# Fitting a nanobody to a helix and a proline-rich loop

How do you grip a surface that mixes oily patches with charges? On this LUD domain-containing protein from Geminicoccaceae, a helix sets leucine among glutamates and arginine, then gives way to a proline-rich loop. A binder has to cover the hydrophobic parts without stranding polar groups away from water.

The target: MKQDDTSRETILRRIREQIGRSPDEDARARERVHAHLASLEPNIVPARGQGDDEHRQRVFTERAQSVQAEVQRVRSWGDIPPAVSAWLRLHNLPQKLVMAPDARLGEAGWNSQPLLRVRSGAAEDEDVNGLTIAESGVAETGTLCLASAPERPTLLAWLPENSIIALPSSRIVPAYEDALRLYSEEHESPPRSINFITGPSRTGDIGQKLELGAHGPRRLLILIIDEA

The starting nanobody: EVQLVESGGGLVQPGGSLRLSCAASGGTSKKNMMGWFRQAPGKEREFVAAIFLGSGVTAYADSVKGRFTISADNSKNTAYLQMNSLKPEDTAVYYCAKLSSGGEFDWGQGTLVTVSS

This is the structural model for those sequences.
Amino acid sequence: MKQDDTSRETILRRIREQIGRSPDEDARARERVHAHLASLEPNIVPARGQGDDEHRQRVFTERAQSVQAEVQRVRSWGDIPPAVSAWLRLHNLPQKLVMAPDARLGEAGWNSQPLLRVRSGAAEDEDVNGLTIAESGVAETGTLCLASAPERPTLLAWLPENSIIALPSSRIVPAYEDALRLYSEEHESPPRSINFITGPSRTGDIGQKLELGAHGPRRLLILIIDEA
Amino acid sequence: EVQLVESGGGLVQPGGSLRLSCAASGGTSKKNMMGWFRQAPGKEREFVAAIFLGSGVTAYADSVKGRFTISADNSKNTAYLQMNSLKPEDTAVYYCAKLSSGGEFDWGQGTLVTVSS
Repeated sequence: MKQDDTSRETILRRIREQIGRSPDEDARARERVHAHLASLEPNIVPARGQGDDEHRQRVFTERAQSVQAEVQRVRSWGDIPPAVSAWLRLHNLPQKLVMAPDARLGEAGWNSQPLLRVRSGAAEDEDVNGLTIAESGVAETGTLCLASAPERPTLLAWLPENSIIALPSSRIVPAYEDALRLYSEEHESPPRSINFITGPSRTGDIGQKLELGAHGPRRLLILIIDEA
Repeated sequence: EVQLVESGGGLVQPGGSLRLSCAASGGTSKKNMMGWFRQAPGKEREFVAAIFLGSGVTAYADSVKGRFTISADNSKNTAYLQMNSLKPEDTAVYYCAKLSSGGEFDWGQGTLVTVSS
């Protein structure tokens, strides 16, 4: 009889069981993830299944808000300029903006906001408000995935004190591995950088890209675009 | 088919360090990424770190930035996770993962890390 196998072994066995090392639990989790992803094409997977999409978007919003990001929904790219202008007014911020030189932003209709001064390009030290587009969003943590590209300079999300990030609702995925897989499927080569942002930074937060010496944004607005 | 073998897990005191290794063998795949994920009791699996093998570009979850470092030795098809300043919250089963050419992750069997006095 191995009567208590020693309480130590019993405790270790229970820990292993509770950590989800059960083959059945792992297999079920993998099957659910694989079945969901296999039912959709890679670049449209997050947009299919309305009930699943609405749930995923709600979870993303709740998690992002729980880490002090502000989240707004807009119907289309054309609704971004008035949303940005209103948000800047709400916070008594300058009506000035540097945005990524991405056509989706450039074609949004900024002339509808004549008091907002918009520049397209990379962030500079004097820029206080920046706008760019996330590669994807991770619902389980409210996290934005930002991959570098010529049309989306890396520092736009970090250098300005106030960061606004557009996120097509169709690009909200369940987990980090889904975001990484989606990037790898859509791109032949790795980016020069890929970063995950979960909420705004606090003053003195050095968890951002240390090699750049930049601090993270103090305010973060996420604009989820429904008709992207 | 890729096989992933983790090693280096164990019991460590808070503030201590561990180095995890993940050796990949088998399979043919494009240059892609390897990473580490973890799952603590009662929680969903979460991302820890990833490295793109060709460029060496890395990404980290906020909870481990500054404490964990991912690296790779391409000649050995091995990824490493150096874990410093360990906290009880880092207790989890750590899984190595590699993104295959088919767009799915291959997963290791996991190695247990326990951070406890």

All structures and binding effects here are computational predictions, not experimental measurements. Residues are numbered sequentially along each chain, not by an antibody scheme. Each round is compared with the parent sequence, the best design so far.

## A50Y and F105Y

Claim: this variant binds better than the parent sequence. Agree or disagree? Disagree; it is predicted to bind worse.

The binder's Ala50, in CDR2, grazes target Leu180, while Phe105, in CDR3, rests on target Glu177. With tyrosines there, no reliable pose emerges. Crowding or a poorly placed hydroxyl could be responsible.

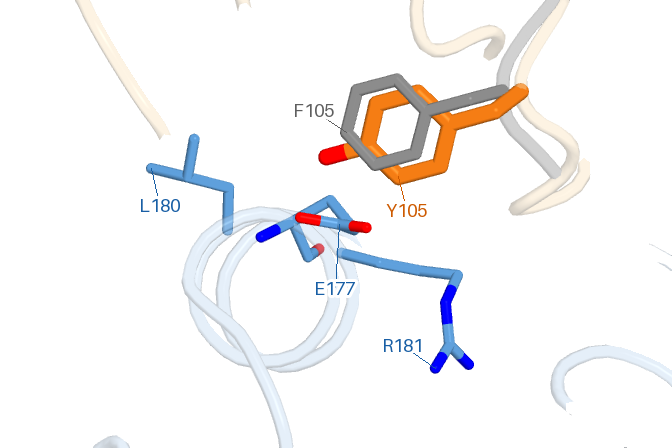
F105Y overlaid on the parent's pose near Glu177, Leu180 and Arg181, with the old side chain gray, the new one orange and target residues blue. These views use one predicted model apiece and draw its polar contacts as dashes; the description keeps to bonds found in a majority of the models.

## M33Y and V57Q

Do these swaps reduce affinity? Yes, the prediction is that they do.

CDR1's Met33 covers target Leu180, and CDR2's Val57 lies against target Arg192 and Ser193. A rigid ring and a longer polar chain may fit these spots poorly, but the variant has no dependable pose to inspect.

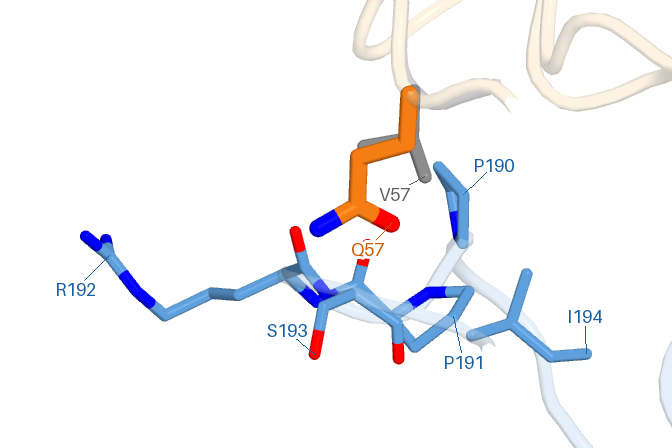
V57Q overlaid on the parent's pose beside target Pro190 through Ile194.

## F52A and A59D

Is this pair favourable for binding? No, it is computed to be unfavourable.

In CDR2, Phe52 sits on the target's Pro190 and Pro191, and Ala59 on its Phe196. The variant cannot be placed confidently. Removing a ring and putting a charge beside a hydrophobic residue are both plausible costs.

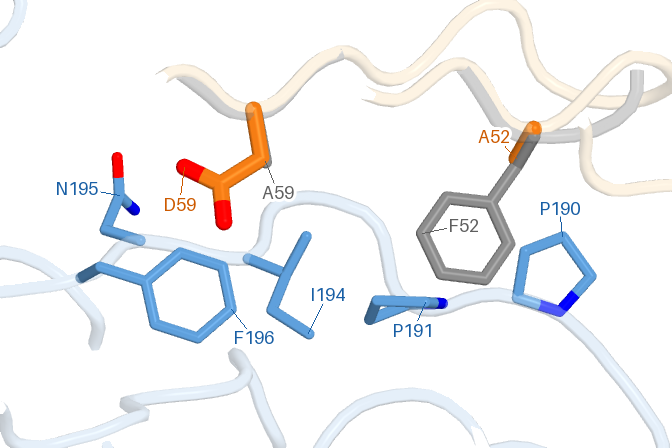
F52A and A59D overlaid on the parent's pose near target Pro190, Pro191 and Phe196.

## M33S and S55V

Is this a stronger or a weaker candidate? Weaker, the prediction suggests.

Serine shortens the binder side chain covering target Leu180, while valine replaces CDR2's Ser55, which only brushes the target's prolines. The pose becomes uncertain, and neither swap can be singled out.

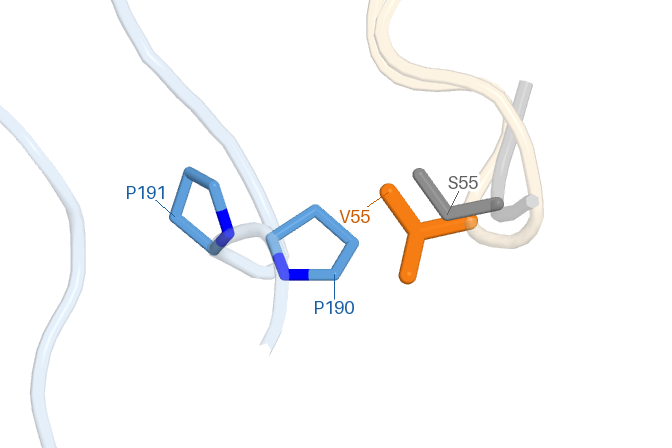
S55V overlaid on the parent's pose beside target Pro190 and Pro191.

## V57T and F105W

Does this variant lose or gain affinity? It makes a large predicted gain.

The binder's Thr57 keeps valine's branched shape, packs against target Pro191 and Ser193, and hydrogen-bonds to Pro191's backbone. Trp105 retains phenylalanine's contact with target Glu177, bonds to its backbone and reaches Leu180. Both add a hydrogen-bond donor while still packing, so either could explain the gain.

As the pose shifts, binder Phe52 meets target Tyr183, and binder Asp62 loses its bond to the target's Thr198 backbone. Both swaps enter the parent sequence.

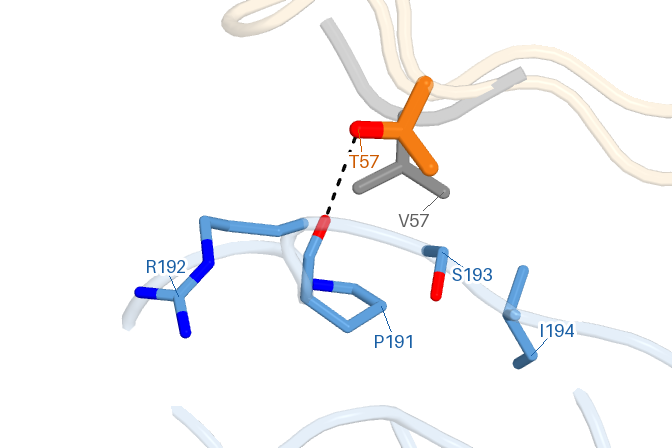
V57T beside target Pro191, Arg192 and Ser193.

## T57S

Does this swap make the association less stable? Yes, far less stable in the prediction.

The binder's Ser57 keeps the hydrogen bond to target Pro191, but the pose shifts and packing against Pro191 and Ser193 disappears. Threonine's methyl group apparently matters: a hydroxyl alone is not enough.

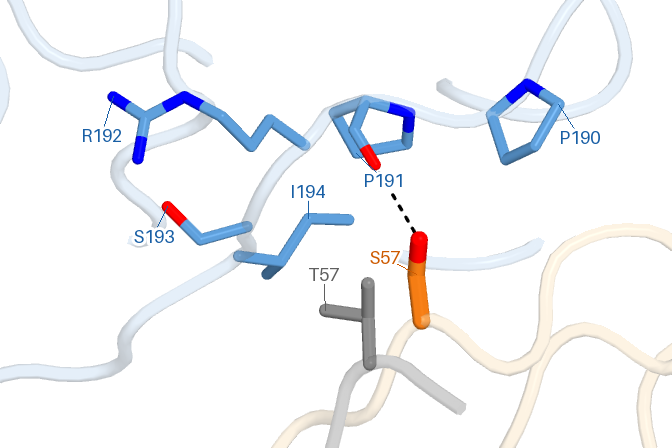
T57S beside target Pro190 through Ile194.

## L99V and W105Y

Claim: this pair improves on the parent sequence. Agree or disagree? Disagree; predicted binding is far worse.

CDR3's Leu99 leans on target Arg181, which the shorter valine may struggle to reach. Tyrosine lacks the ring NH and breadth that Trp105 offers target Glu177 and Leu180. With no trustworthy pose, these remain guesses.

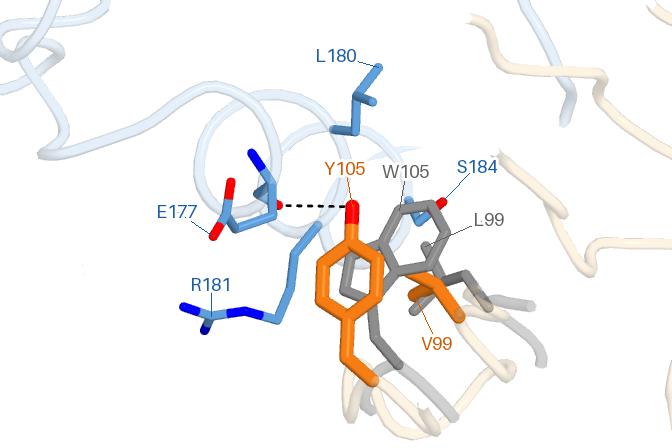
L99V and W105Y near target Glu177, Leu180 and Arg181.

## M33L

Does this swap reduce affinity? No, it raises the predicted affinity.

Like methionine, the binder's Leu33 nestles against target Leu180, though the pose shifts. The contacts do not explain the gain; perhaps the less flexible leucine gives up less freedom on binding. M33L joins the parent sequence.

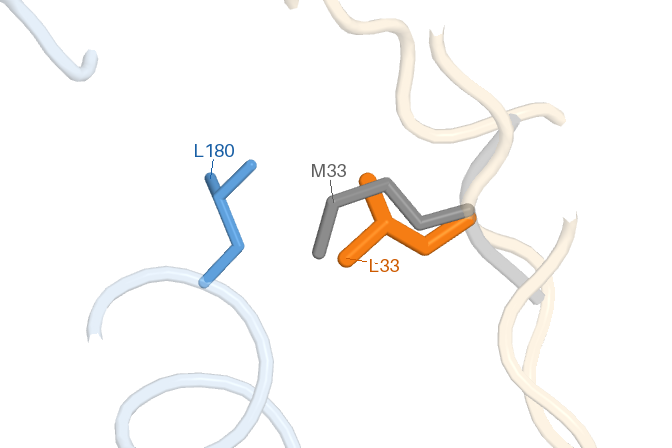
M33L beside target Leu180, with the old binder overlaid on the new pose.

## E104A

Is this swap favourable for binding? It is predicted to be about neutral.

CDR3's residue 104 makes no lasting target contact as glutamate or alanine. The pose moves and binder Arg45 loses its salt bridge to target Glu177, with little net effect. The parent sequence keeps Glu104.

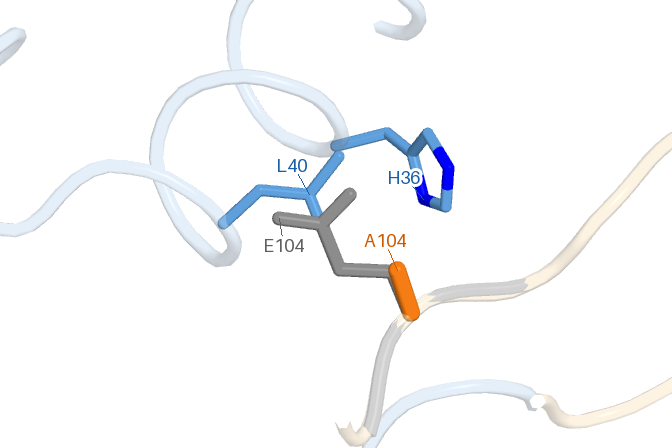
E104A with target His36 and Leu40, the old binder overlaid on the new pose.

## L99F

Is this a stronger or a weaker candidate? Weaker, by the prediction.

The binder's Phe99 extends leucine's contact with target Arg181 to Ser184 and Glu185. In the shifted pose, binder Lys31 bonds to the target's His187 backbone, but binder Gly103 loses its backbone hydrogen bond to Arg181. The larger ring may disturb more than it adds.

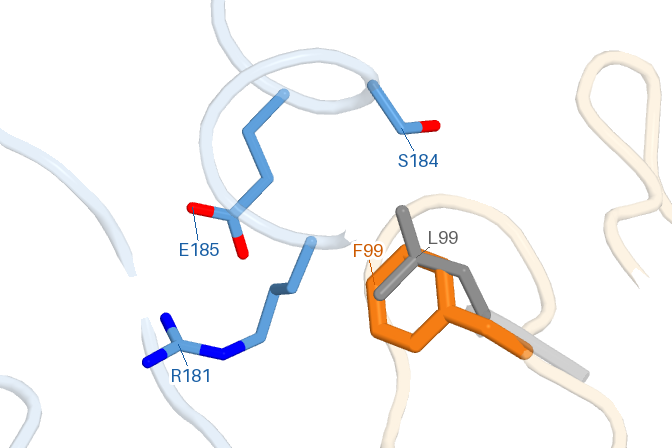
L99F against target Arg181, Ser184 and Glu185.

## K31H and L53V

Does this variant lose or gain affinity? It is predicted to gain.

CDR1's Lys31 only skims target Ser184 and Glu185. Histidine, a compact ring that can donate and accept hydrogen bonds, bonds to the target's Ser184 and the backbones of His187 and Glu188, and packs along the loop to Pro190.

The pose adjusts, letting binder Lys30 bond to the backbones of target Ser184 and His187, and binder Glu44 touch target Pro46. CDR2's residue 53 has no stable contact before or after, so His31 is the likelier contributor, though it is not tested alone. Both swaps carry forward.

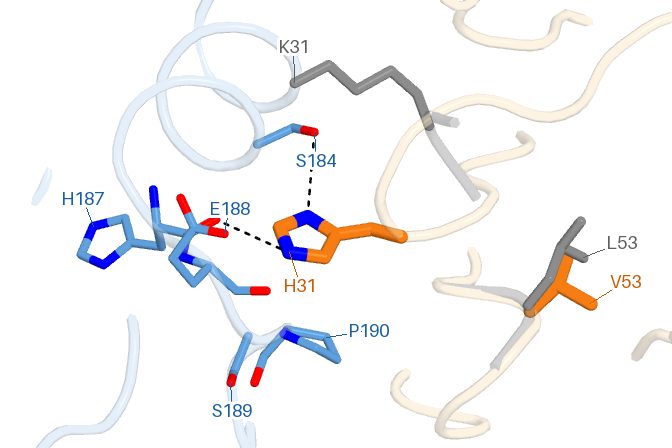
K31H and L53V with target Ser184 and His187 through Pro190, the old binder overlaid on the new pose.

## T57K and L99H

Do these swaps destabilize the association? Yes, the modelled association is far less stable.

The nanobody adopts a different pose. Its Lys57 bonds to the backbones of target Asp125 and Leu159 instead of Pro191, while His99 leaves target Arg181 and merely grazes Ala122. The new side chains may not fit the original site.

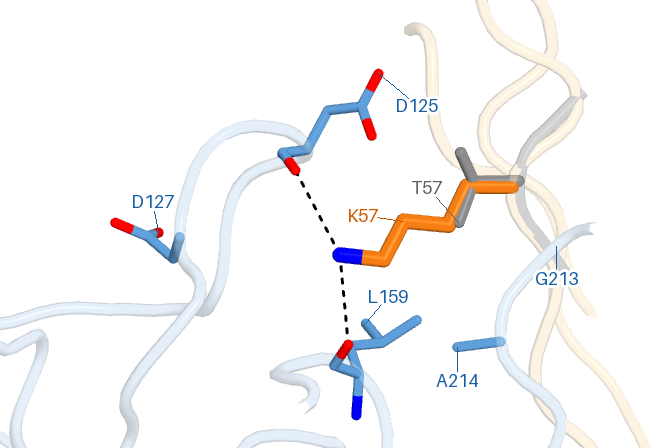
T57K with target Asp125, Asp127 and Leu159, the old binder overlaid on the new pose.

## L33R and A59N

Claim: this variant is the better binder. Agree or disagree? Disagree; it is expected to bind far worse.

The binder's Leu33 covers target Leu180, and its Ala59 now touches target Ile194 and Phe196. Charged and polar replacements probably suit these oily partners poorly, and no convincing pose is found.

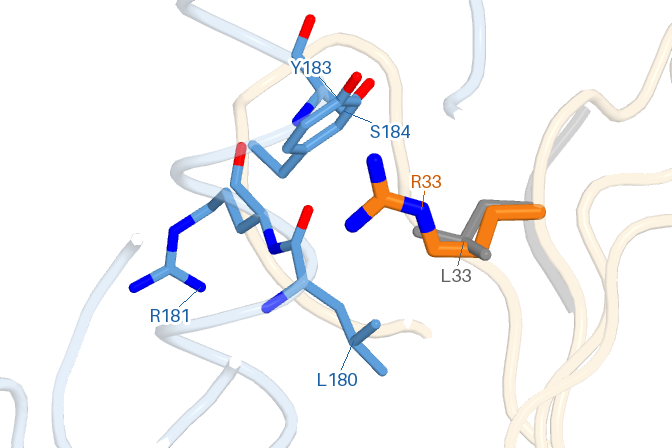
L33R overlaid on the parent's pose near target Leu180, Tyr183 and Ser184.

## H31L and L33T

Does this pair reduce affinity? No, predicted affinity stays about the same.

The binder's Leu31 gives up histidine's hydrogen bonds but packs against target Tyr183, Ser184, Ser189 and Pro190. Thr33 trades the contact with target Leu180 for a hydrogen bond to Ser184. The two positions seem to exchange polar and hydrophobic roles. The parent sequence stays unchanged.

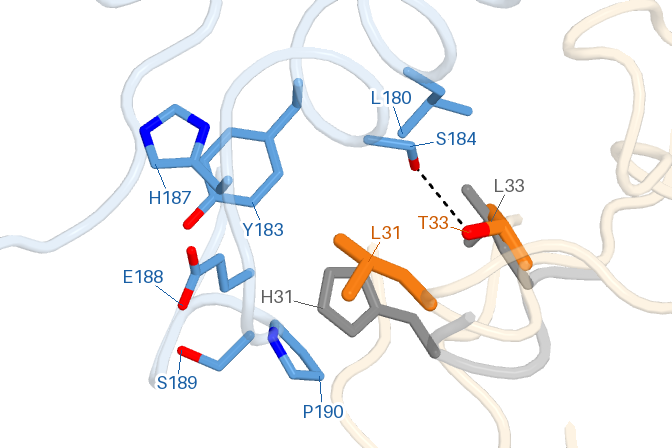
H31L and L33T near target Leu180, Tyr183, Ser184 and Pro190.

## T57M and G103Q

Is this pair favourable for binding? No, it is predicted to be strongly unfavourable.

The binder's Met57 extends its packing to target Ile194 but loses the hydrogen bond to Pro191. In CDR3, where Gly103 barely meets target Arg181, glutamine bonds to it through the backbone and touches Glu185.

The added bulk may explain the shifted pose, which separates binder Leu11, Phe52 and Leu112 from target Arg30, Tyr183 and His34, respectively.

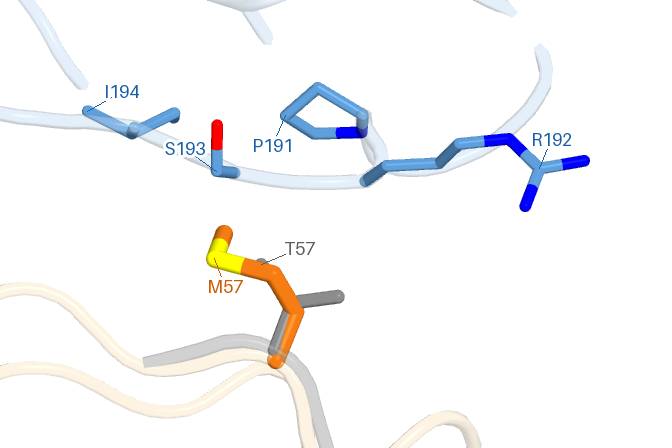
T57M beside target Pro191 through Ile194, with the old binder overlaid on the new pose.

## S55Y and W105H

Is this a stronger or a weaker candidate? Far weaker, it seems from the prediction.

The binder's Tyr55 adds target Ser189 to serine's contact with Pro190. The smaller His105 still touches target Glu177 but loses tryptophan's backbone bond and its reach to Leu180.

The pose shifts, giving binder Phe47 and Phe52 extra packing while Leu11, Lys30 and Glu44 lose contacts. Giving up tryptophan is a plausible cost, though tyrosine's bulk may contribute.

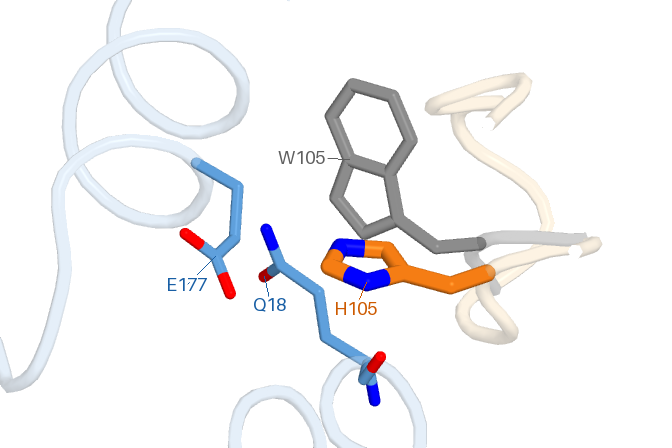
W105H with target Glu177 and Gln18, the old binder overlaid on the new pose.

## What this target wants

The best design carries K31H, M33L, L53V, V57T and F105W. It is predicted to bind far better than the start, with a confidently modelled interface.

Its sequence: EVQLVESGGGLVQPGGSLRLSCAASGGTSKHNLMGWFRQAPGKEREFVAAIFVGSGTTAYADSVKGRFTISADNSKNTAYLQMNSLKPEDTAVYYCAKLSSGGEWDWGQGTLVTVSS

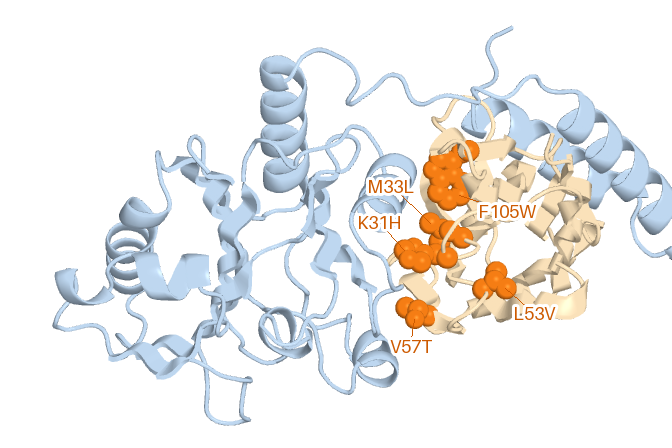
The final complex, with the target pale blue, the binder pale orange and the changed side chains as orange spheres.

Along the target's helix, the predictions favor tryptophan at binder position 105, reaching Glu177 and Leu180, and leucines at 33 and 99, against Leu180 and Arg181. Histidine at 31 suits the helix's end, although leucine there does about as well when paired with Thr33.

At the target's proline-rich loop, they favor threonine at binder position 57, which both packs and bonds to exposed backbone. The binder's Phe52 on the prolines and small Ala59 against target Ile194 and Phe196 appear worth keeping. The framework contributes too, with Phe47 on target Tyr176 and Phe196, and Arg45 paired with target Glu177.

The clearest things to avoid are serine at 57 and phenylalanine at 99, each predicted to hurt on its own. Paired swaps also caution against long side chains at 57, smaller rings at 105, polar groups at 59, and tyrosine, serine or arginine at 33.